Designing a minibinder against a DUF411 domain-containing protein

The target is a DUF411 domain-containing protein from Hyphomicrobiales, possibly a single domain of it, and the binder is a 92-residue minibinder.

Target sequence: MLVLSAPALLSTGRRSLANVARMVVYRDENCGCCGGWVDHIQAAGFETDVQMLSQMNRKKTELGVPPELRSCHTAVIGSYLLEGHVPAGEVLRLLDTRPYATGLAVPRMPVGSPGMEVEGVDPDRYEVLLFHGSRTSVFATYVGAERQS

Starting design: MSAAQIYRFIYMMMNFFIMVGDEDDEKLQKLFKKFFKELQKIFEKVKKGKVDEKVEKEMEKLKKKFKKIYKEYKKKKKDDDDDDDDFLELLR

Folding the sequences together gives this model.
């Protein structure tokens, strides 16, 4: 009478969950604004492995980030790149929809993007770009923390 | 000088370092590193809205240092006059 399922010993979700939400973040050792973005991403439930580099543009070239899209940090999650201060909601939507692309970019460091909040300064309007090589399209539009479309 | 103006200078200086990328010249690398640490300290104060007379004075010193570093960079790179004094004018 070996009826009972030891399905509990399958621990079914644990191994798959451990691999899904992890991202590697490459940042310049001298860039403080990257830390604020990492905090934002962790608050959204992502695990991060932060790698401090002194030659960020070499790494960005190796990963395939076009110069015109560059910001202070670059992250990798699954097959996607995240360049700059990408809002966590767009990372989640990227992973949910899984478009055929290299990743998302927020070029430079717009005021009010995650980790770039500046008290007393009006937030910037900026785009979250979906990119594939040098080709881009608008994935979302923001003013500071507020998604516009 | 308003917080917005100080932020614009900080943004321009940070963007310069993003755009020039990795620096192989050891003297320039040390100058960039030292300058960027100073820039970061002022930027953290500005992010919190703490712009007082001290921060304004530190910012003026930082602008002068940046102009020197930028000229040193342009000199060592010997790029045939893609010089753009317009970039330095934005720091006024």
């Amino acid at each position: 009478m070996l009826v009972l399922s030891a399905p509990a010993l399958l621990s079914t979700g644990r191994r798959s969950l451990a691999n899904v939400a992890r991202m590697v973040v490459y940042r310049d050792e001298n860039c403080g604004c990257c830390g604020g973005w990492v905090d934002h991403i962790q608050a959204a439930g992502f695990e991060t492995d932060v790698q401090m580099l002194s030659q960020m543009n070499r790494k960005k070239t190796e990963l395939g980030v076009p110069p015109e899209l560059r910001s202070c940090h670059t992250a990798v999650i699954g097959s996607y790149l995240l360049e700059g201060h990408v809002p966590a909601g767009e990372v989640l939507r990227l992973l949910d929809t899984r478009p055929y692309a290299t990743g998302l970019a927020v070029p430079r460091m717009p005021v009010g993007s995650p980790g770039m909040e500046v008290e007393g300064v009006d937030p910037d309007r900026y785009e979250v770009l979906l990119f594939h090589g040098s080709r881009t399209s608008v994935f979302a539009t923001y003013v500071g923390a507020e998604r516009q479309s | 000088m308003s917080a917005a103006q100080i932020y614009r200078f900080i943004y321009m200086m940070m963007n310069f370092f993003i755009m020039v990328g990795d620096e192989d010249d050891e003297k320039l690398q040390k100058l960039f590193k030292k300058f960027f640490k100073e820039l970061q300290k002022i930027f953290e104060k500005v992010k919190k809205g703490k712009v007082d007379e001290k921060v304004e004075k530190e910012m003026e010193k930082l602008k002068k240092k940046f102009k020197k570093i930028y000229k040193e960079y342009k000199k060592k790179k010997k790029d045939d006059d893609d010089d753009d004094d317009d970039f330095l004018e934005l720091l006024r």

Every structure and binding effect described here is computed, not measured.

The starting design meets a surface made mostly of loops, using two helices and the loop between them. On binder helix 1, Y7, Y11, M14 and N15 lie along the target stretch from R108 to V118, while I18 rests against target R70, S71, C72 and M109. In the binder's loop, D22 hydrogen-bonds to the backbone of target M56, N57 and R58. On binder helix 2, K33, F36 and Q40 face target E29 to G32, and F43 and K47 reach target G115, M116 and E119.

Each variant mutates the binder and is compared with the parent sequence, the best design up to that point.

1. What does D22H do in the binder's loop? Prediction: The variant ranks far worse, and no reliable bound arrangement emerges. In the parent, D22 accepts hydrogen bonds from the backbone of target M56, N57 and R58. A small carboxylate suits a row of backbone NH groups, and the bulkier, mostly neutral histidine probably cannot take its place.

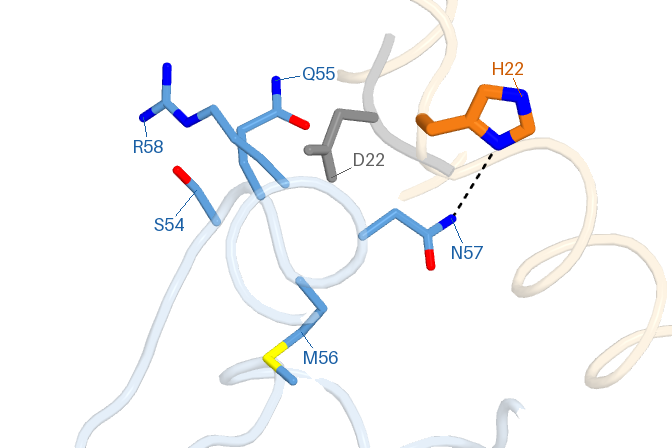
D22H beside target Q55 to R58, with the old side chain in gray, the new one in orange and target residues in blue. The close-ups each come from a single predicted structure, whose polar contacts are dashed; only those that persist from model to model count as bonds in the text.

2. How do A4S in helix 1 and K33V in helix 2 fare together? Prediction: They are expected to reduce affinity. Binder position 4 only grazes target V121 with either residue. V33 rests on target N30 but cannot keep lysine's salt bridge to target E29, and binder I18 loses touch with target R70. These losses may contribute, though neither mutation is tested alone.

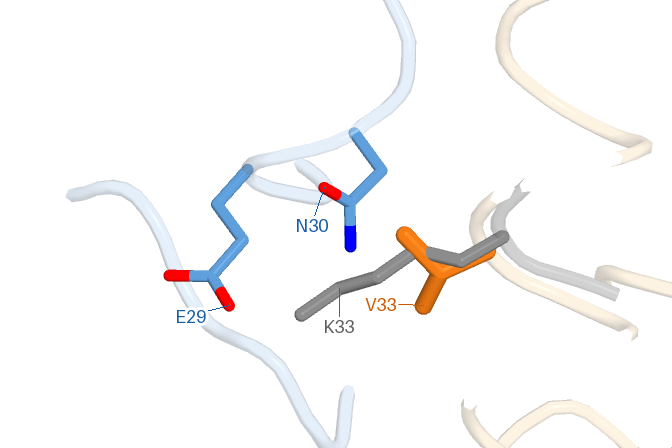
K33V with target E29 and N30.

3. What follows from A3M, near the start of helix 1? Prediction: This variant ranks worse. Alanine brushes target V121, and the longer methionine merely brushes target E119. Elsewhere, binder Y7 leaves target M116 and the K33 salt bridge disappears, while binder M14 gains target C33. These scattered shifts offer no clear explanation.

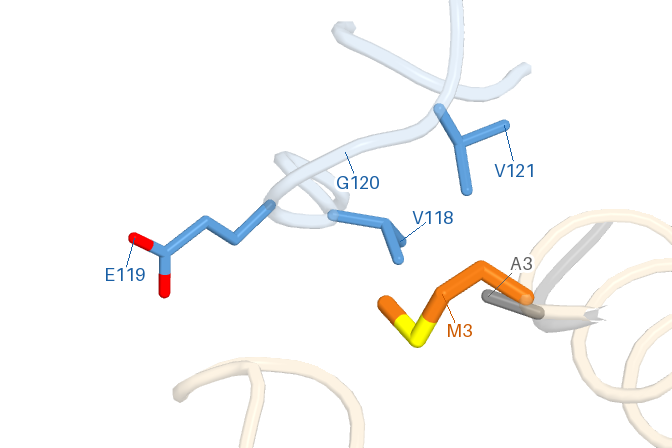
A3M near target V118 to V121.

4. What happens with M14E in helix 1 plus F36L and K48I in helix 2? Prediction: Binding is greatly reduced, and the complex cannot be modelled with confidence. In the parent, M14 lies against target M109, F36 covers target N30 and C31, and K48 hardly reaches the target. Putting a charge against methionine or shrinking the aromatic side chain could each be costly.

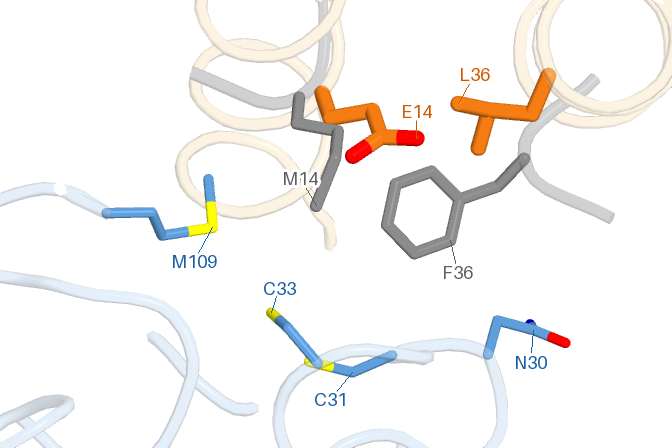
F36L and M14E with target N30, C31, C33 and M109.

5. What is the effect of Y7F in helix 1? Prediction: Binding is essentially unchanged, and the parent stays. Without the hydroxyl, the hydrogen bond to the backbone of target M109 goes, but the ring still meets target V111 and V118 and trades M116 for V121. That hydrogen bond appears dispensable. The K33 salt bridge also vanishes here, so its loss alone is a weak explanation for variants 2 and 3.

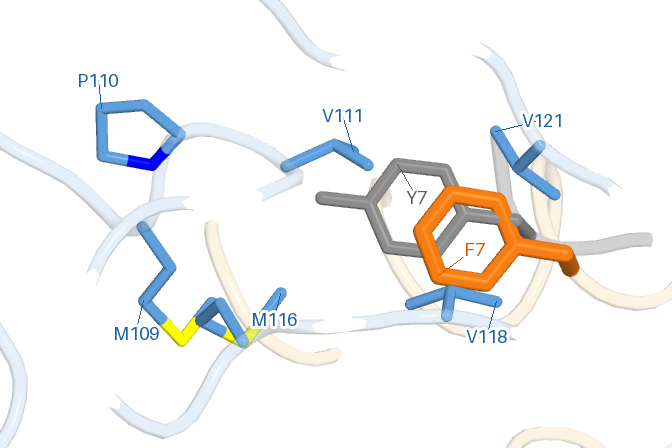
Y7F among target M109, V111, M116, V118 and V121.

6. How does the binder respond to Y11W and M19Y in helix 1 with K47T in helix 2? Prediction: It ranks far worse, with no dependable placement on the target. The parent's Y11 sits on target R108 and M109, M19 skims target N57, and K47 hydrogen-bonds to the backbone of target G115 and E119. Larger rings may crowd the interface, or threonine may be too short, but the effects cannot be separated.

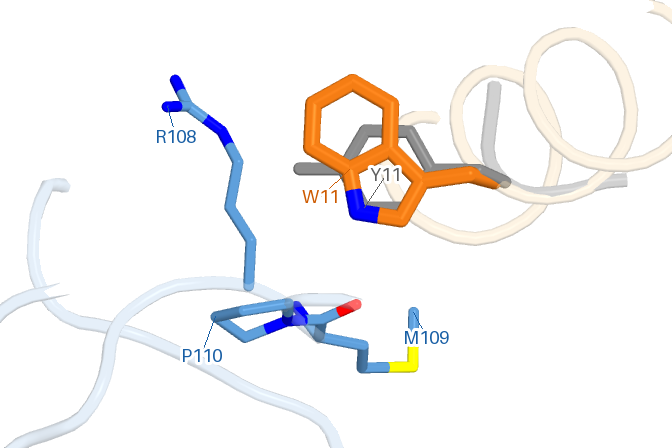
Y11W beside target R108, M109 and P110.

7. What does I18F do near the end of helix 1? Prediction: It is expected to enhance affinity and joins the parent sequence. Phenylalanine keeps isoleucine's contacts with target R70, S71, C72 and M109 and adds R108, suggesting that a broad ring fills this site more fully. The gain comes even though binder D22 gives up its hydrogen bonds to target M56 and N57.

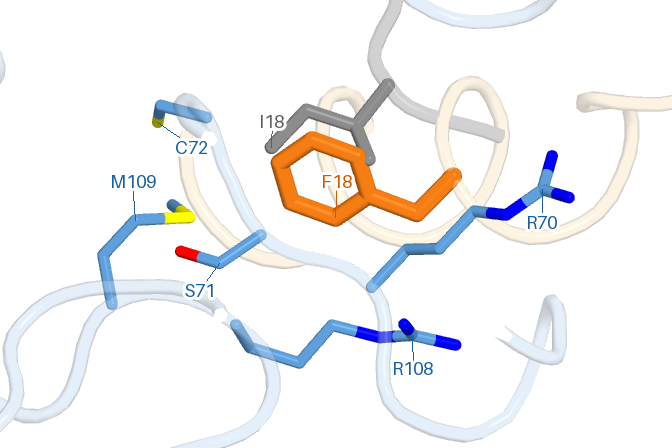
I18F with target R70, S71, C72, R108 and M109.

8. What comes of pairing Q40N and K47M in helix 2? Prediction: The pair ranks better, and both mutations are carried forward. Q40 rests on target N30 and C31, whereas the shorter N40 also hydrogen-bonds to the backbone of target N30 and G32. M47 exchanges lysine's hydrogen bond to target G115 for packing against C33 and M116, and keeps the backbone link to target E119. An amide against exposed backbone and a nonpolar chain among sulfur-bearing residues are both plausible benefits.

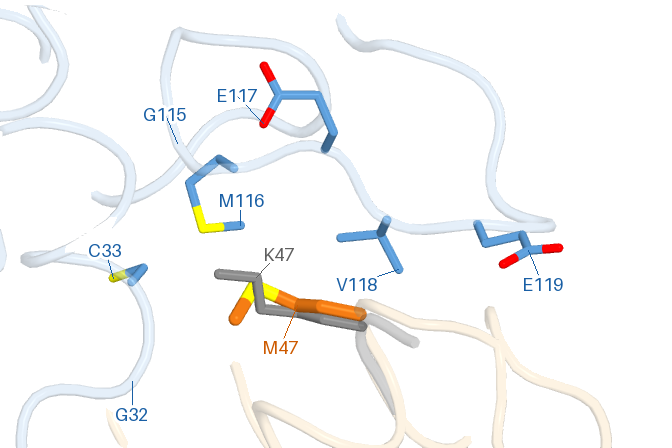
K47M with target G32, C33 and G115 to E119.

9. How do Y11I and M19L in helix 1 combine with F43W in helix 2? Prediction: Binding is sharply reduced. I11 lets go of target R108 and touches M116, while L19 nearly loses target P67. W43 keeps target M116 but swaps C33 and M109 for G32. Binder F17 and V20 also lose their backbone hydrogen bonds to target N57, hinting that the whole binder sits differently.

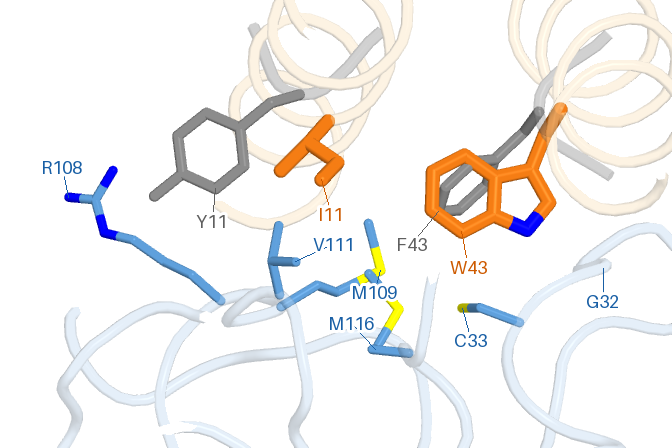
F43W and Y11I with target G32, C33, R108, M109 and M116.

10. What about F18Y in helix 1, with V20I and D22K in the loop? Prediction: The variant ranks far worse and yields no trustworthy complex. The parent's D22 forms a salt bridge with target R58, which lysine would be likely to repel. Tyrosine adds a hydroxyl where F18 lies against target C72 and M109, and V20 binds target N57 only through its backbone. The charge reversal is a reasonable suspect, but it is not isolated.

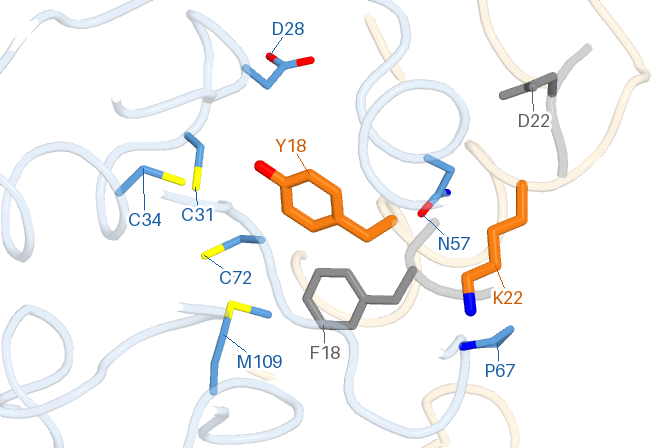
F18Y and D22K with nearby target residues, including N57, P67, C72 and M109.

11. What happens when helix 1 takes Y11Q and F18T? Prediction: A large drop in affinity is expected. Q11 replaces tyrosine's packing on target R108 and M109 with a hydrogen bond to the M109 backbone. T18 retains target S71 and the backbone bond to N57 but loses C72, R108 and M109. The small threonine probably leaves this site underfilled.

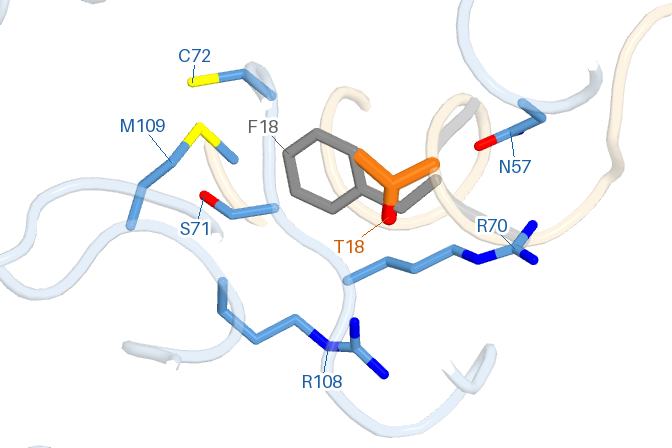
F18T with target N57, R70 to C72, R108 and M109.

12. How do Y11D and M19K in helix 1 fare with E44V in helix 2? Prediction: Binding is improved, and all three enter the parent sequence. D11 forms a salt bridge with target R108 in place of tyrosine's packing. K19 still touches target P67, and V44 still touches target G32. The new charge pair is an attractive explanation, although the credit belongs to the set.

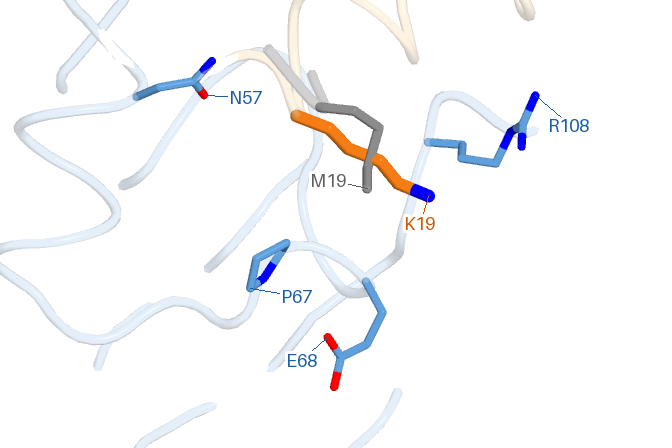
M19K with target N57, P67, E68 and R108.

13. What results from A4L in helix 1 with N40L and K48Y in helix 2? Prediction: This combination ranks far worse. L40 stays against target N30 and C31 but cannot make asparagine's hydrogen bond to the backbone of target G32. L4 has less contact with target V121 than alanine does, and position 48 remains peripheral. The missing amide may matter, as may the loss of contact between binder F18 and target R108.

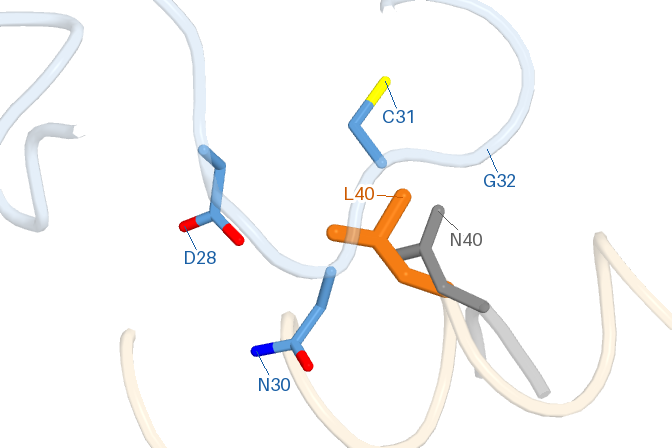
N40L with target D28, N30, C31 and G32.

14. What do F18T in helix 1, D22E in the loop and V46A in helix 2 do together? Prediction: Binding is strongly reduced. T18 reaches only target R70 and S71. E22 keeps the negative charge but hydrogen-bonds to target T61 instead of the R58 backbone, and position 46 stays at the fringe. Both the lost ring and the longer acid could contribute.

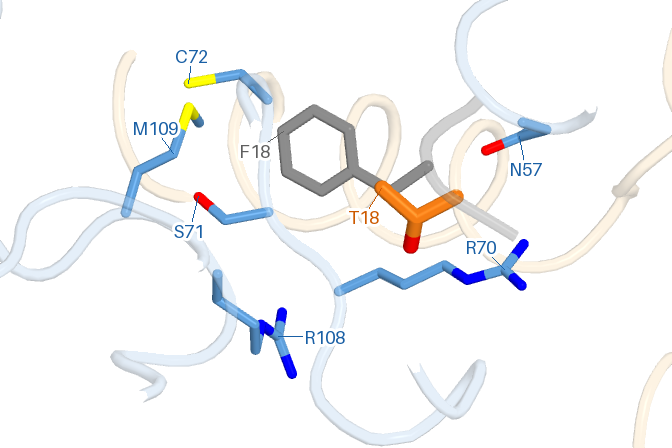
F18T with target N57, R70, S71, C72, R108 and M109.

15. What is the effect of Y7M in helix 1? Prediction: The variant ranks about level with the parent, which is retained. Methionine touches target V118, giving up tyrosine's contacts with V111 and M116 and its hydrogen bond to M109. Together with Y7F, this suggests that a sizeable nonpolar side chain is enough here.

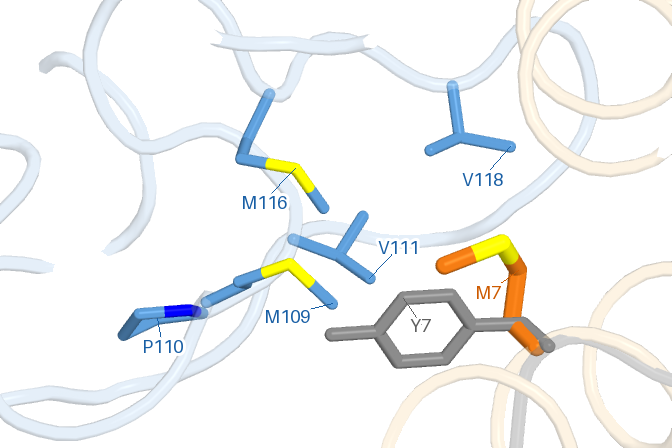
Y7M with target M109, V111, M116 and V118.

16. How do I6L and N15D in helix 1 compare with the parent? Prediction: Little change in affinity is expected, and neither is kept. Binder position 6 has no lasting target contact either way. D15 adds a salt bridge to target R108, but binder K19 now lies near that arginine. Repulsion may offset the gain, or D11 may already satisfy the charge.

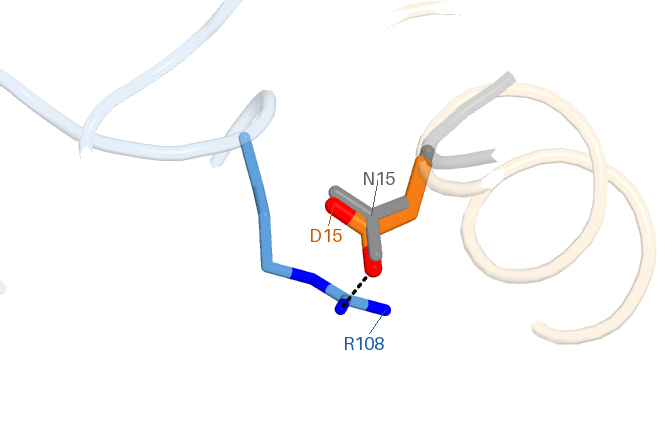
N15D beside target R108.

17. What does M13I do in helix 1? Prediction: Binding is about the same, so the parent stands. Neither residue makes consistent contact with the target, which probably explains why the swap matters so little.

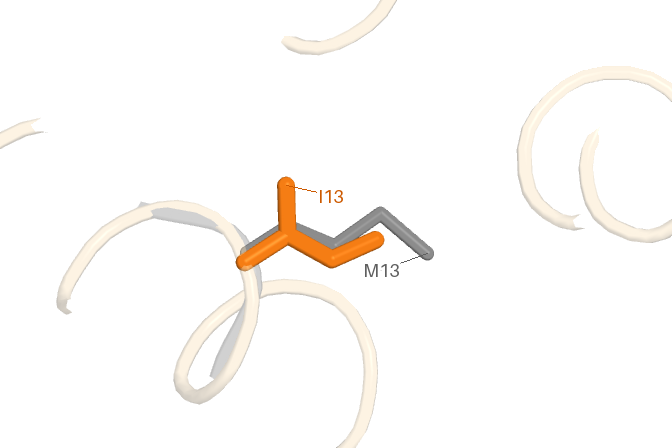
M13I, with no target residue close enough to be drawn.

The best design overall is variant 12, which carries Y11D, I18F, M19K, Q40N, E44V and K47M. It ranks far better than the start, and its interface is predicted with confidence.

Final design: MSAAQIYRFIDMMMNFFFKVGDEDDEKLQKLFKKFFKELNKIFVKVMKGKVDEKVEKEMEKLKKKFKKIYKEYKKKKKDDDDDDDDFLELLR

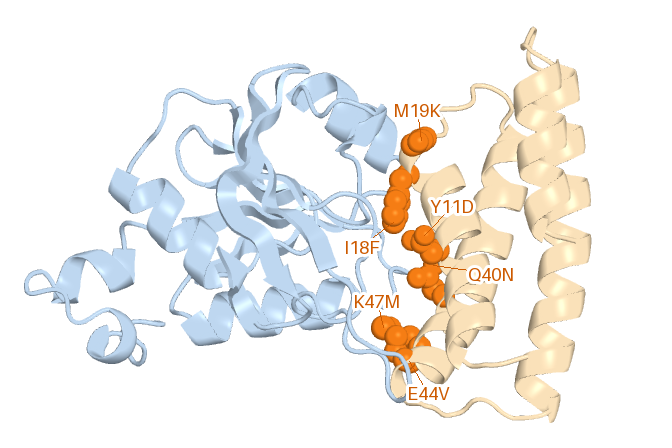
The whole final complex, with the target in pale blue, the binder in pale orange and side chains that differ from the start as orange spheres.

What does this target want from a binder? The predictions favor phenylalanine at binder position 18, spanning target R70 to C72, R108 and M109, and aspartate at 22, against the backbone of target R58. These two preferences have support from single mutations. On evidence from combined mutations, they also favor aspartate at 11 for target R108, a short amide at 40 for the backbone around target G32, and methionine at 47 near target C33. Binder M14, F36 and F43 supply further packing and are best retained, while K19 and V44 are compatible with the best predicted binding. Position 7 accepts tyrosine, phenylalanine or methionine, and positions 6 and 13 tolerate the conservative swaps tried.

The predictions disfavor histidine at 22 and methionine at 3. They also caution against threonine or tyrosine at 18, lysine or glutamate at 22, glutamate at 14, leucine at 36 or 40, and tryptophan at 11 or 43, though each of these appears only alongside other mutations.